The target is a glutaredoxin domain-containing protein from Enterocloster: MTMKFYGSHLCPDCEAAQEVLDREKIPYEYVDITGSMANLKEFLKLRDRLPLYQDARVEGFVGIPSFVKDDGTITRDVEEAMG

The starting binder is a nanobody (VHH): EVQLVESGGGLVQPGGSLRLSCAASGFRFEYSNMYWVRQAPGKGLEWVATILANGKYTYYVDSVKGRFTISRDNAKKSLYLQMNSLRAEDTAVYYCARAKYFDFFPHRHPIPFLYRGQGTLVTVSS

Predicted complex (target, then binder):
Amino acid sequence: MTMKFYGSHLCPDCEAAQEVLDREKIPYEYVDITGSMANLKEFLKLRDRLPLYQDARVEGFVGIPSFVKDDGTITRDVEEAMG
Amino acid sequence: EVQLVESGGGLVQPGGSLRLSCAASGFRFEYSNMYWVRQAPGKGLEWVATILANGKYTYYVDSVKGRFTISRDNAKKSLYLQMNSLRAEDTAVYYCARAKYFDFFPHRHPIPFLYRGQGTLVTVSS
């Protein structure tokens, strides 16, 4: 099972994270949350509920990049995603 | 363990320049977005500047735009802040910081910091 990378082509931080993952040859399934309503809804299931995103909900941040590892670990930190 | 060590602070006259440095260790610096924050006497932390891990995107608080330049050298695991045209209101302890995460437009919002160094004092006075 491949790690999911929730991001957007409009997001500079997502670009930076993607470059890191590509450089390190880490496989991932990219889920562009601005690419379809289905992708956005999929991300919102995490972003609207998990404590990891409390600041995003309060401050109006989107909460990307975000990574769901194949062991179920969810992180917003690309180093933790690789590790 | 994560360490951030700031240096380059000092006493300078208004209109002067200083270059701050931050040596990083204990984490993959090249994977991390990095920040300068400052704390003026009797004030809270103020975000100053951000540079993303790839070095391609920089952001600044409005009060320093055009005067300060953030940069990084991923090979040396070092972060820099070139400060020009310094003003009395720039007087503060400056901290190099690594945040837990970064949002779409982080320059407009407080950033919870995972770690920051001990700081380096910049005093701008006649």

The site is largely helical and rich in acidic side chains. In CDR1, binder Arg28 and Tyr31 lie against target Glu24 and Glu79, and binder Asn33 hydrogen-bonds to target Asp13. CDR2 follows the target helix from Pro12 to Glu19, while CDR3 reaches the target loops around Cys11, Phe61 and Arg76.

All structures and binding effects here are model predictions, not experimental findings. Numbering runs sequentially along each chain, with no antibody scheme. Each mutant is built on, and compared with, the best design so far, the incumbent.

Basically, p.Tyr57Arg pushes predicted binding downward. In CDR2, Tyr57 rests against target Pro12 and Glu15 and hydrogen-bonds to the latter. Arginine might seem a natural partner for glutamate, but the mutant cannot be placed reliably on the target. A flexible cation probably cannot replace the ring's flat packing surface and well-positioned hydroxyl.

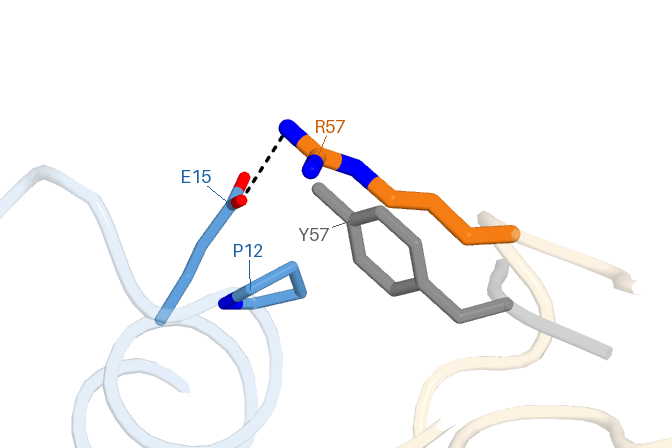
Position 57 in p.Tyr57Arg, with the old side chain gray, the new one orange, and target Pro12 and Glu15 blue. In every panel, a dashed line is a polar contact in that particular model; the discussion ignores those that don't recur across predictions.

Predicted consequence of p.Phe102Leu: weakened binding. Phe102, in CDR3, lies against target Asp13, and with leucine there is no dependable model of the complex. Leucine is still hydrophobic, so the ring's size or shape may matter in this version of the loop.

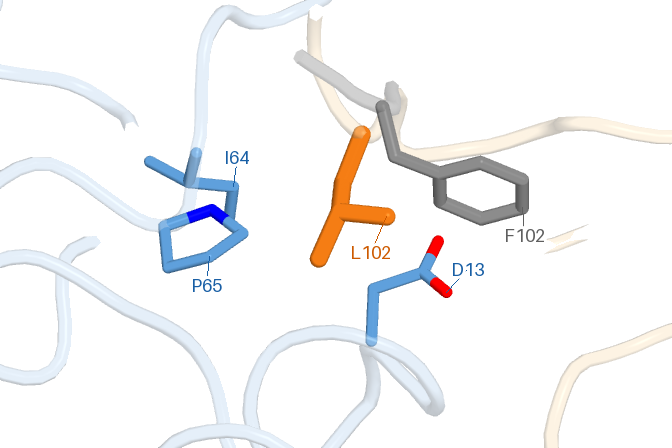
The p.Phe102Leu substitution beside target Asp13, Ile64 and Pro65.

With p.Arg28Tyr/p.Tyr31Phe/p.Tyr57Asn in place, the target is predicted to be engaged less well than by the incumbent. This removes the groups behind binder Arg28's salt bridge and Tyr31's hydrogen bond to target Glu24, along with the CDR2 ring against target Pro12. No trustworthy pose emerges. Losing partners for the target's acids is a plausible cause, but no single substitution can be blamed.

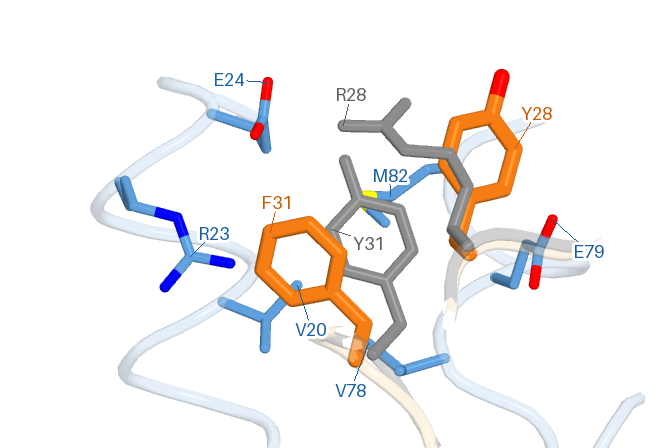
The p.Tyr31Phe and p.Arg28Tyr substitutions, laid onto the earlier pose, near target Val20, Glu24, Glu79 and Met82.

Basically, p.Arg28Lys/p.Asn54Gln/p.Tyr59Val lowers modelled binding. Lysine keeps the charge that pairs with target Glu24, and glutamine keeps the amide that hydrogen-bonds to target Glu19, but both alter the reach. Binder Tyr59 only grazes target Pro12. The mutant's placement is uncertain, so its contacts cannot tell us which change hurts.

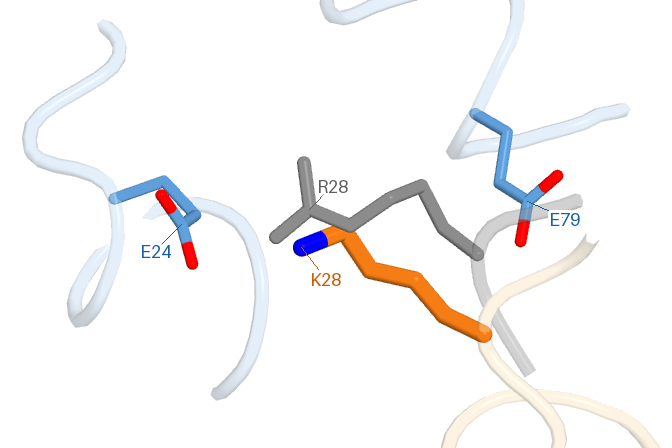
The p.Arg28Lys substitution with target Glu24 and Glu79.

Expected consequence of p.Asn54Ile/p.Pro110Asn: weaker binding. Binder Asn54 fits against target Ala16 and hydrogen-bonds to target Glu19, whereas Pro110 in CDR3 merely brushes target Phe61. Isoleucine's side chain cannot make that hydrogen bond, which makes it a suspect, though the pair yields no reliable pose to check.

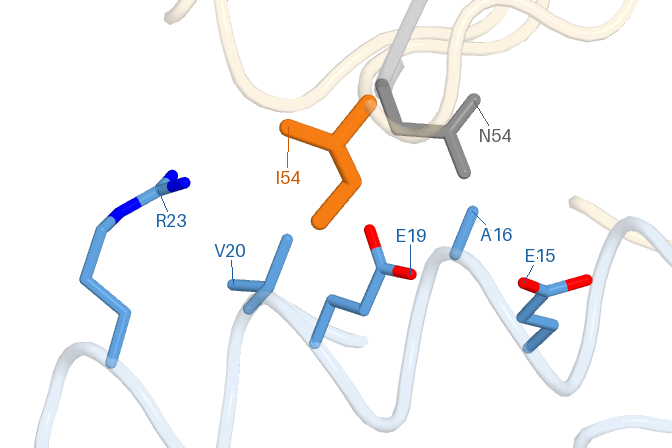
The p.Asn54Ile substitution among target Glu15, Ala16, Glu19, Val20 and Arg23.

With p.Pro110Arg/p.Phe113Gly in place, computed binding is about as good as the incumbent's. Binder Arg110 gains a salt bridge to target Glu59, while binder Phe102 loses its packing against target Asp13. Position 113 in CDR3 has no stable contact before or after. Gain and loss may cancel, and the starting design remains the incumbent.

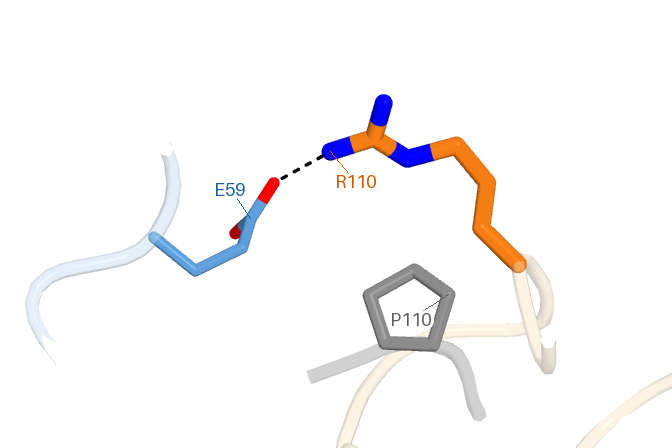
The p.Pro110Arg substitution and target Glu59, with the old binder laid onto the new pose.

Basically, p.Arg28Ile/p.Phe102Lys/p.Phe104Tyr sends predicted binding down. Isoleucine cannot keep the salt bridge to target Glu24, and lysine replaces the ring beside target Asp13. Tyrosine adds a hydroxyl where binder Phe104 nestles among target Leu10, Cys11, Val62 and Ile64, a mostly nonpolar patch. Any of these could be costly, and there is no credible pose to help separate them.

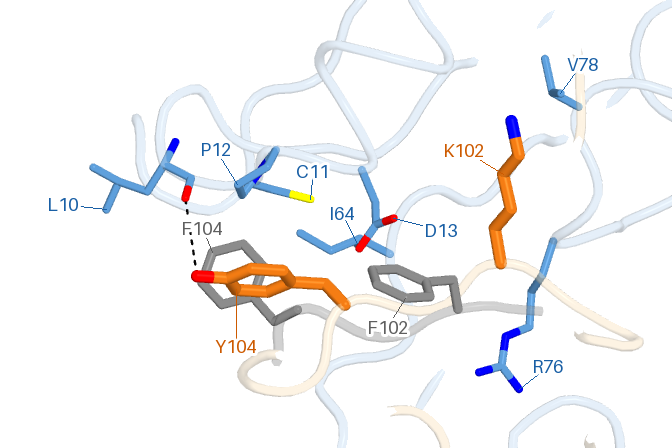
The p.Phe104Tyr and p.Phe102Lys substitutions near target Leu10, Cys11, Asp13, Ile64 and Arg76.

Predicted consequence of p.Ser32Arg/p.Phe104Ser/p.Phe105Tyr: strengthened binding. Binder positions 32 and 105 previously had no lasting contact. Now Arg32 in CDR1 forms salt bridges with target Asp77 and Glu79, and Tyr105 in CDR3 leans on target Phe61. Binder Phe102 also picks up target Ala16.

In exchange, Ser104 gives up the nonpolar patch, binder Arg98 loses its salt bridge to target Glu79, and binder Asp103 loses its hydrogen bonds to the backbone of target Val62 and Gly63. It looks as though CDR3 settles differently once the bulky ring at 104 is gone, but the credit belongs to the set. This mutant becomes the incumbent.

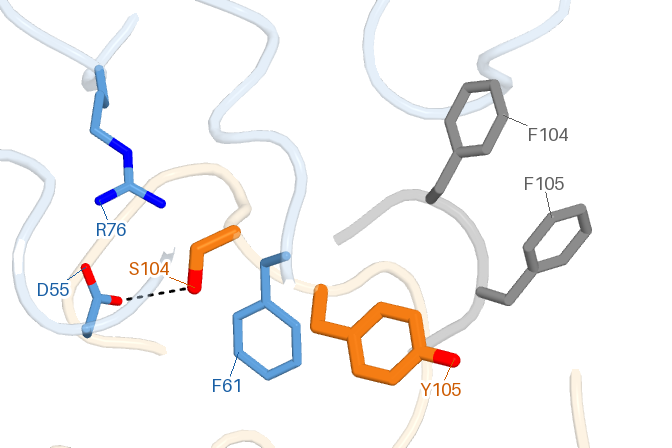
The p.Phe104Ser and p.Phe105Tyr substitutions with target Asp55, Phe61 and Arg76, the old binder laid onto the new pose.

With p.Phe102Leu/p.Pro110Asn in place, the modelled grip is weaker than the incumbent's. Binder Phe102 now sits among target Asp13, Ala16, Ala17, Pro65 and Val78, and the smaller leucine no longer reaches Asp13 or Ala16. Binder Asn110 adds packing and a hydrogen bond with target Glu59, apparently too little to compensate.

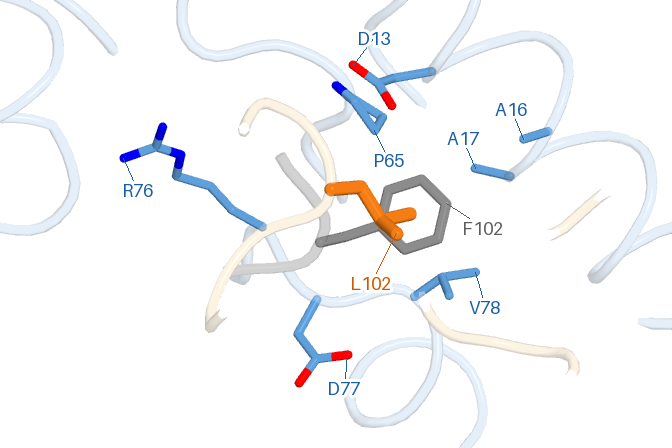
The p.Phe102Leu substitution amid target Asp13, Ala16, Ala17, Pro65 and Val78.

Basically, p.Asn54Tyr/p.Ser104Tyr pushes predicted binding sharply downward. Small polar residues become large rings, and the complex no longer has a well-defined pose. Tyrosine at 54 may crowd the target helix where asparagine fits against Ala16 and Glu19. Binder Ser104 has no stable contact to lose, but bulk there could disturb CDR3.

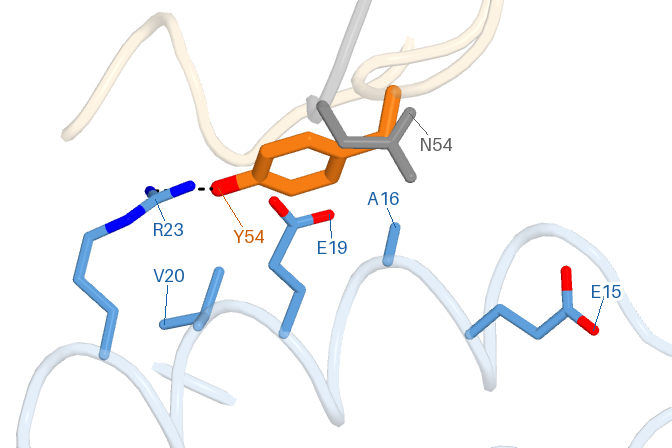
The p.Asn54Tyr substitution beside target Glu15, Ala16, Glu19, Val20 and Arg23.

Computed consequence of p.Ala53Leu/p.Asp103Gly: stronger binding. In CDR2, Ala53 hardly reaches target Ala16, while leucine is long enough to pack against it. In CDR3, Asp103 only skims target Asp13, Ile64, Pro65 and Arg76, and glycine lightly touches target Arg76 and Asp77.

Added nonpolar contact, one less negative charge near an acidic surface, and a more flexible loop could each contribute. The gain comes even though binder Arg28 loses its salt bridge to target Glu24 and binder Phe102 leaves target Asp13 and Ala16. Both substitutions are carried forward.

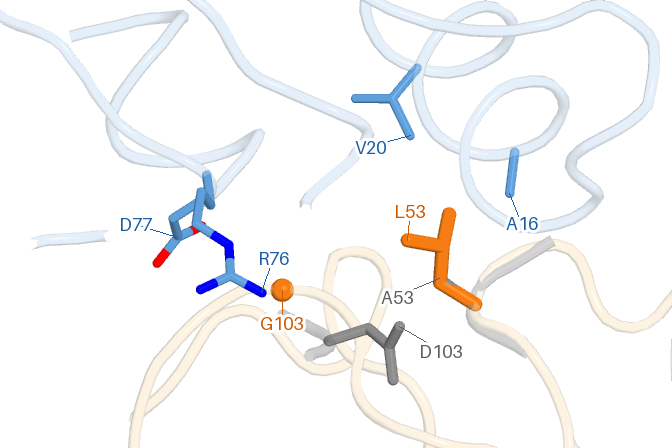
The p.Asp103Gly and p.Ala53Leu substitutions with target Ala16, Val20, Arg76 and Asp77, the old binder laid onto the new pose.

With p.Tyr31His/p.Tyr105Thr in place, the target is expected to be held less well than by the incumbent. Binder Tyr31 covers target Val20, Glu79 and Met82 and hydrogen-bonds to target Glu24. Histidine keeps only the Val20 packing and hydrogen-bonds to Glu79 instead. Binder position 105 has no stable contact in either design, so the smaller ring at 31 is the more visible explanation, although it is not tested alone.

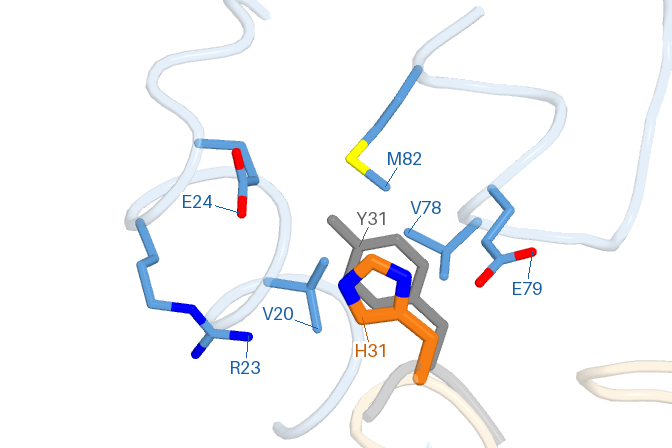
The p.Tyr31His substitution near target Val20, Glu24, Glu79 and Met82.

Basically, p.Phe102Leu/p.Ile111Val leaves predicted binding about where it is. In this incumbent, Phe102 only grazes target Asp77, so there may be little to lose by replacing it. Leucine settles against target Pro65 and Val78, binder Tyr101 meets target Leu52, and binder Tyr105 gains a hydrogen bond to target Asp13 and packing with target Phe61. Binder residue 111 has no lasting contact either way. The extra contacts bring no clear benefit, and neither substitution is kept.

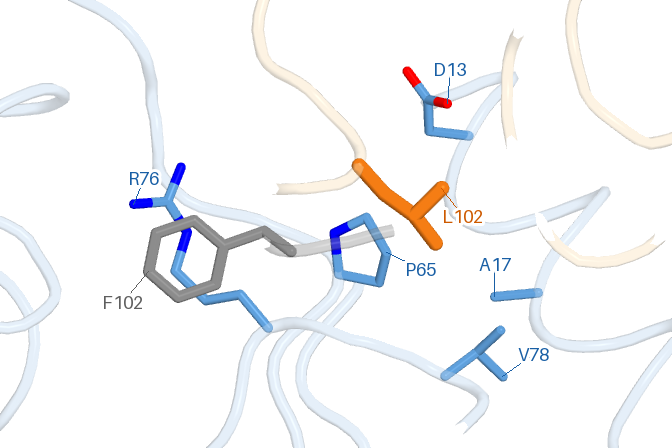
The p.Phe102Leu substitution with target Asp13, Ala17, Pro65, Arg76 and Val78, the old binder laid onto the new pose.

Modelled consequence of p.Phe102Lys: strengthened binding. In place of a ring that scarcely meets target Asp77, lysine lies along target Asp77 and Glu80 and forms a salt bridge with Glu80. A long, positive side chain plausibly suits this acidic patch. Binder Tyr105 also gains packing against target Asp55 and Phe61, with a hydrogen bond to Asp55.

Meanwhile, binder Tyr31 loses its hydrogen bond to target Glu24, and binder Arg32 its salt bridges to target Asp77 and Glu79. The same lysine was part of an earlier losing triple mutant, with different companions and a different CDR3. Here it is the only change, so it earns the credit and joins the incumbent.

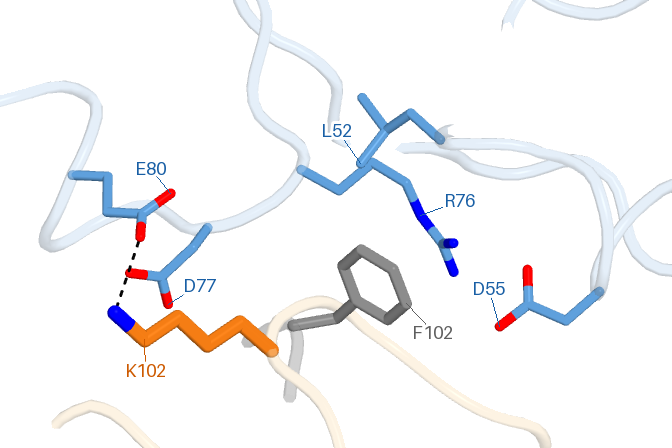
The p.Phe102Lys substitution with target Leu52, Asp55, Arg76, Asp77 and Glu80.

With p.Lys102Phe/p.Ser104Phe/p.Tyr105Phe in place, predicted engagement is far worse than the incumbent's. Phe102 still touches target Asp77 but cannot form the salt bridge to target Glu80. Binder Ser104, which by now rests on target Asp13 and makes a backbone hydrogen bond to target Arg76, becomes a ring that lies against target Phe61 instead. Phe105 leaves target Asp55 and Phe61 and only brushes Asp13. Binder Arg32 regains its salt bridges, but these apparently cannot offset stripping the polar groups from this stretch of CDR3.

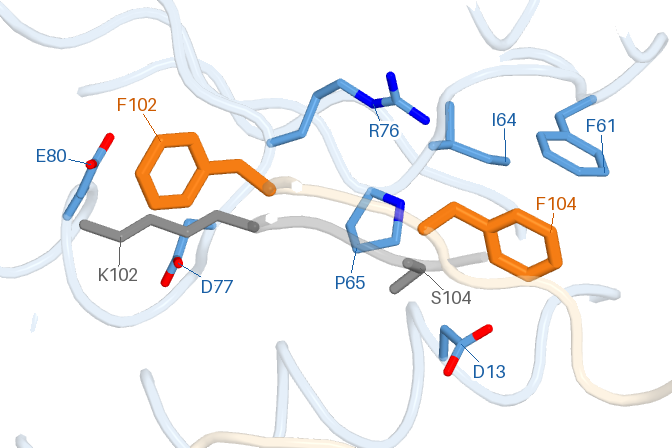
The p.Ser104Phe and p.Lys102Phe substitutions near target Asp13, Phe61, Arg76, Asp77 and Glu80.

Basically, p.Tyr105Phe drives computed binding downward. Only a hydroxyl is removed, yet the residue loses its packing against target Asp55 and Phe61 as well as its hydrogen bond to Asp55. Binder Phe113 also comes off target Glu59, while Arg32's salt bridges return. The hydroxyl probably anchors the ring in this arrangement of CDR3.

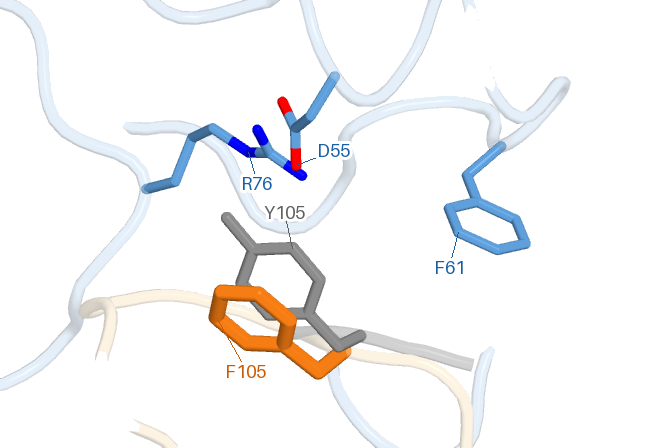
The p.Tyr105Phe substitution beside target Asp55, Phe61 and Arg76.

Predicted consequence of p.Tyr31Trp/p.Lys102Phe: greatly weakened binding. Tryptophan keeps the packing against target Val20, Glu79 and Met82 and adds Glu24, but Phe102 forfeits the salt bridge to target Glu80. Binder Ser104 loses its hold on target Asp13 and Arg76, and binder Arg28 leaves target Glu79, although Arg32's salt bridges reappear. Undoing the lysine likely explains part of the drop, and the tryptophan's own effect is unresolved.

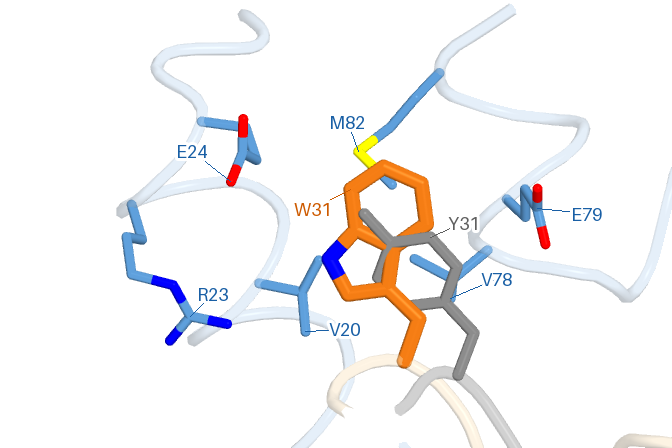
The p.Tyr31Trp substitution among target Val20, Glu24, Glu79 and Met82.

With p.Ser104Glu in place, the target is predicted to be engaged far worse than by the incumbent. Serine's packing against target Asp13 and backbone hydrogen bond to target Arg76 give way to a carboxylate close to that of Asp13. Repulsion between like charges is the likely cause, perhaps compounded by the extra bulk. Binder Tyr105 also slips off target Phe61, and Arg32's restored salt bridges again fail to rescue the mutant.

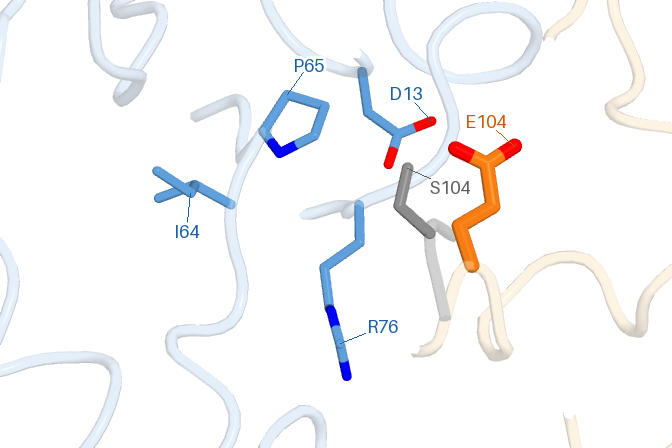
The p.Ser104Glu substitution with target Asp13, Ile64, Pro65 and Arg76.

The best design overall carries p.Ser32Arg/p.Ala53Leu/p.Phe102Lys/p.Asp103Gly/p.Phe104Ser/p.Phe105Tyr. It is predicted to bind far better than the starting nanobody, and its interface is modelled with confidence.

Its sequence is: EVQLVESGGGLVQPGGSLRLSCAASGFRFEYRNMYWVRQAPGKGLEWVATILLNGKYTYYVDSVKGRFTISRDNAKKSLYLQMNSLRAEDTAVYYCARAKYKGSYPHRHPIPFLYRGQGTLVTVSS

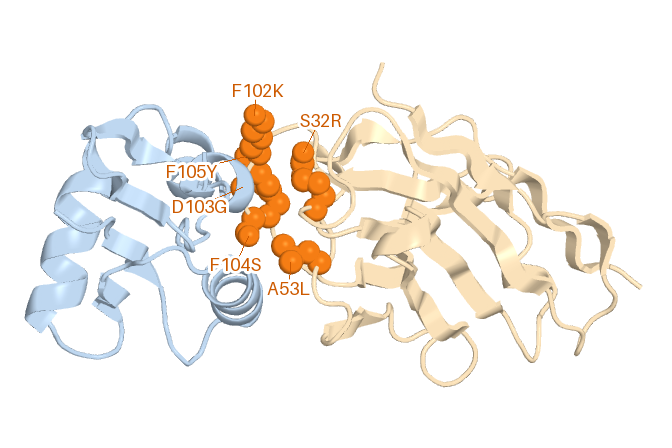
The whole final complex, with the target pale blue, the binder pale orange, and side chains that differ from the start as orange spheres.

So what does this target want? Along its Pro12 to Glu19 helix, the predictions favor close packing combined with partners for the acids. Binder Leu52 and Leu53 supply nonpolar contact, Asn33 and His107 hydrogen-bond to target Asp13, and binder Lys56 pairs with target Glu15 and Glu19. Binder Tyr57 does better than arginine, and every mutant that replaces Asn54 or Tyr31 fares worse, though always alongside other changes. That argues for keeping a compact amide at 54 and a tyrosine at 31 over target Val20, Glu79 and Met82.

In CDR3, the favored combination is lysine at 102 for target Asp77 and Glu80, glycine at 103, a small neutral serine at 104 beside target Asp13, and tyrosine at 105 for target Asp55 and Phe61. Binder Pro106 and Phe113 complete the packing around target Phe61. In that setting, the predictions disfavor a negative charge at 104, probably a large ring there too, and phenylalanine at 102 or 105. They also caution against chasing salt bridges for their own sake, since those of binder Arg32 are absent from the best design and present in several mutants with weaker predicted binding.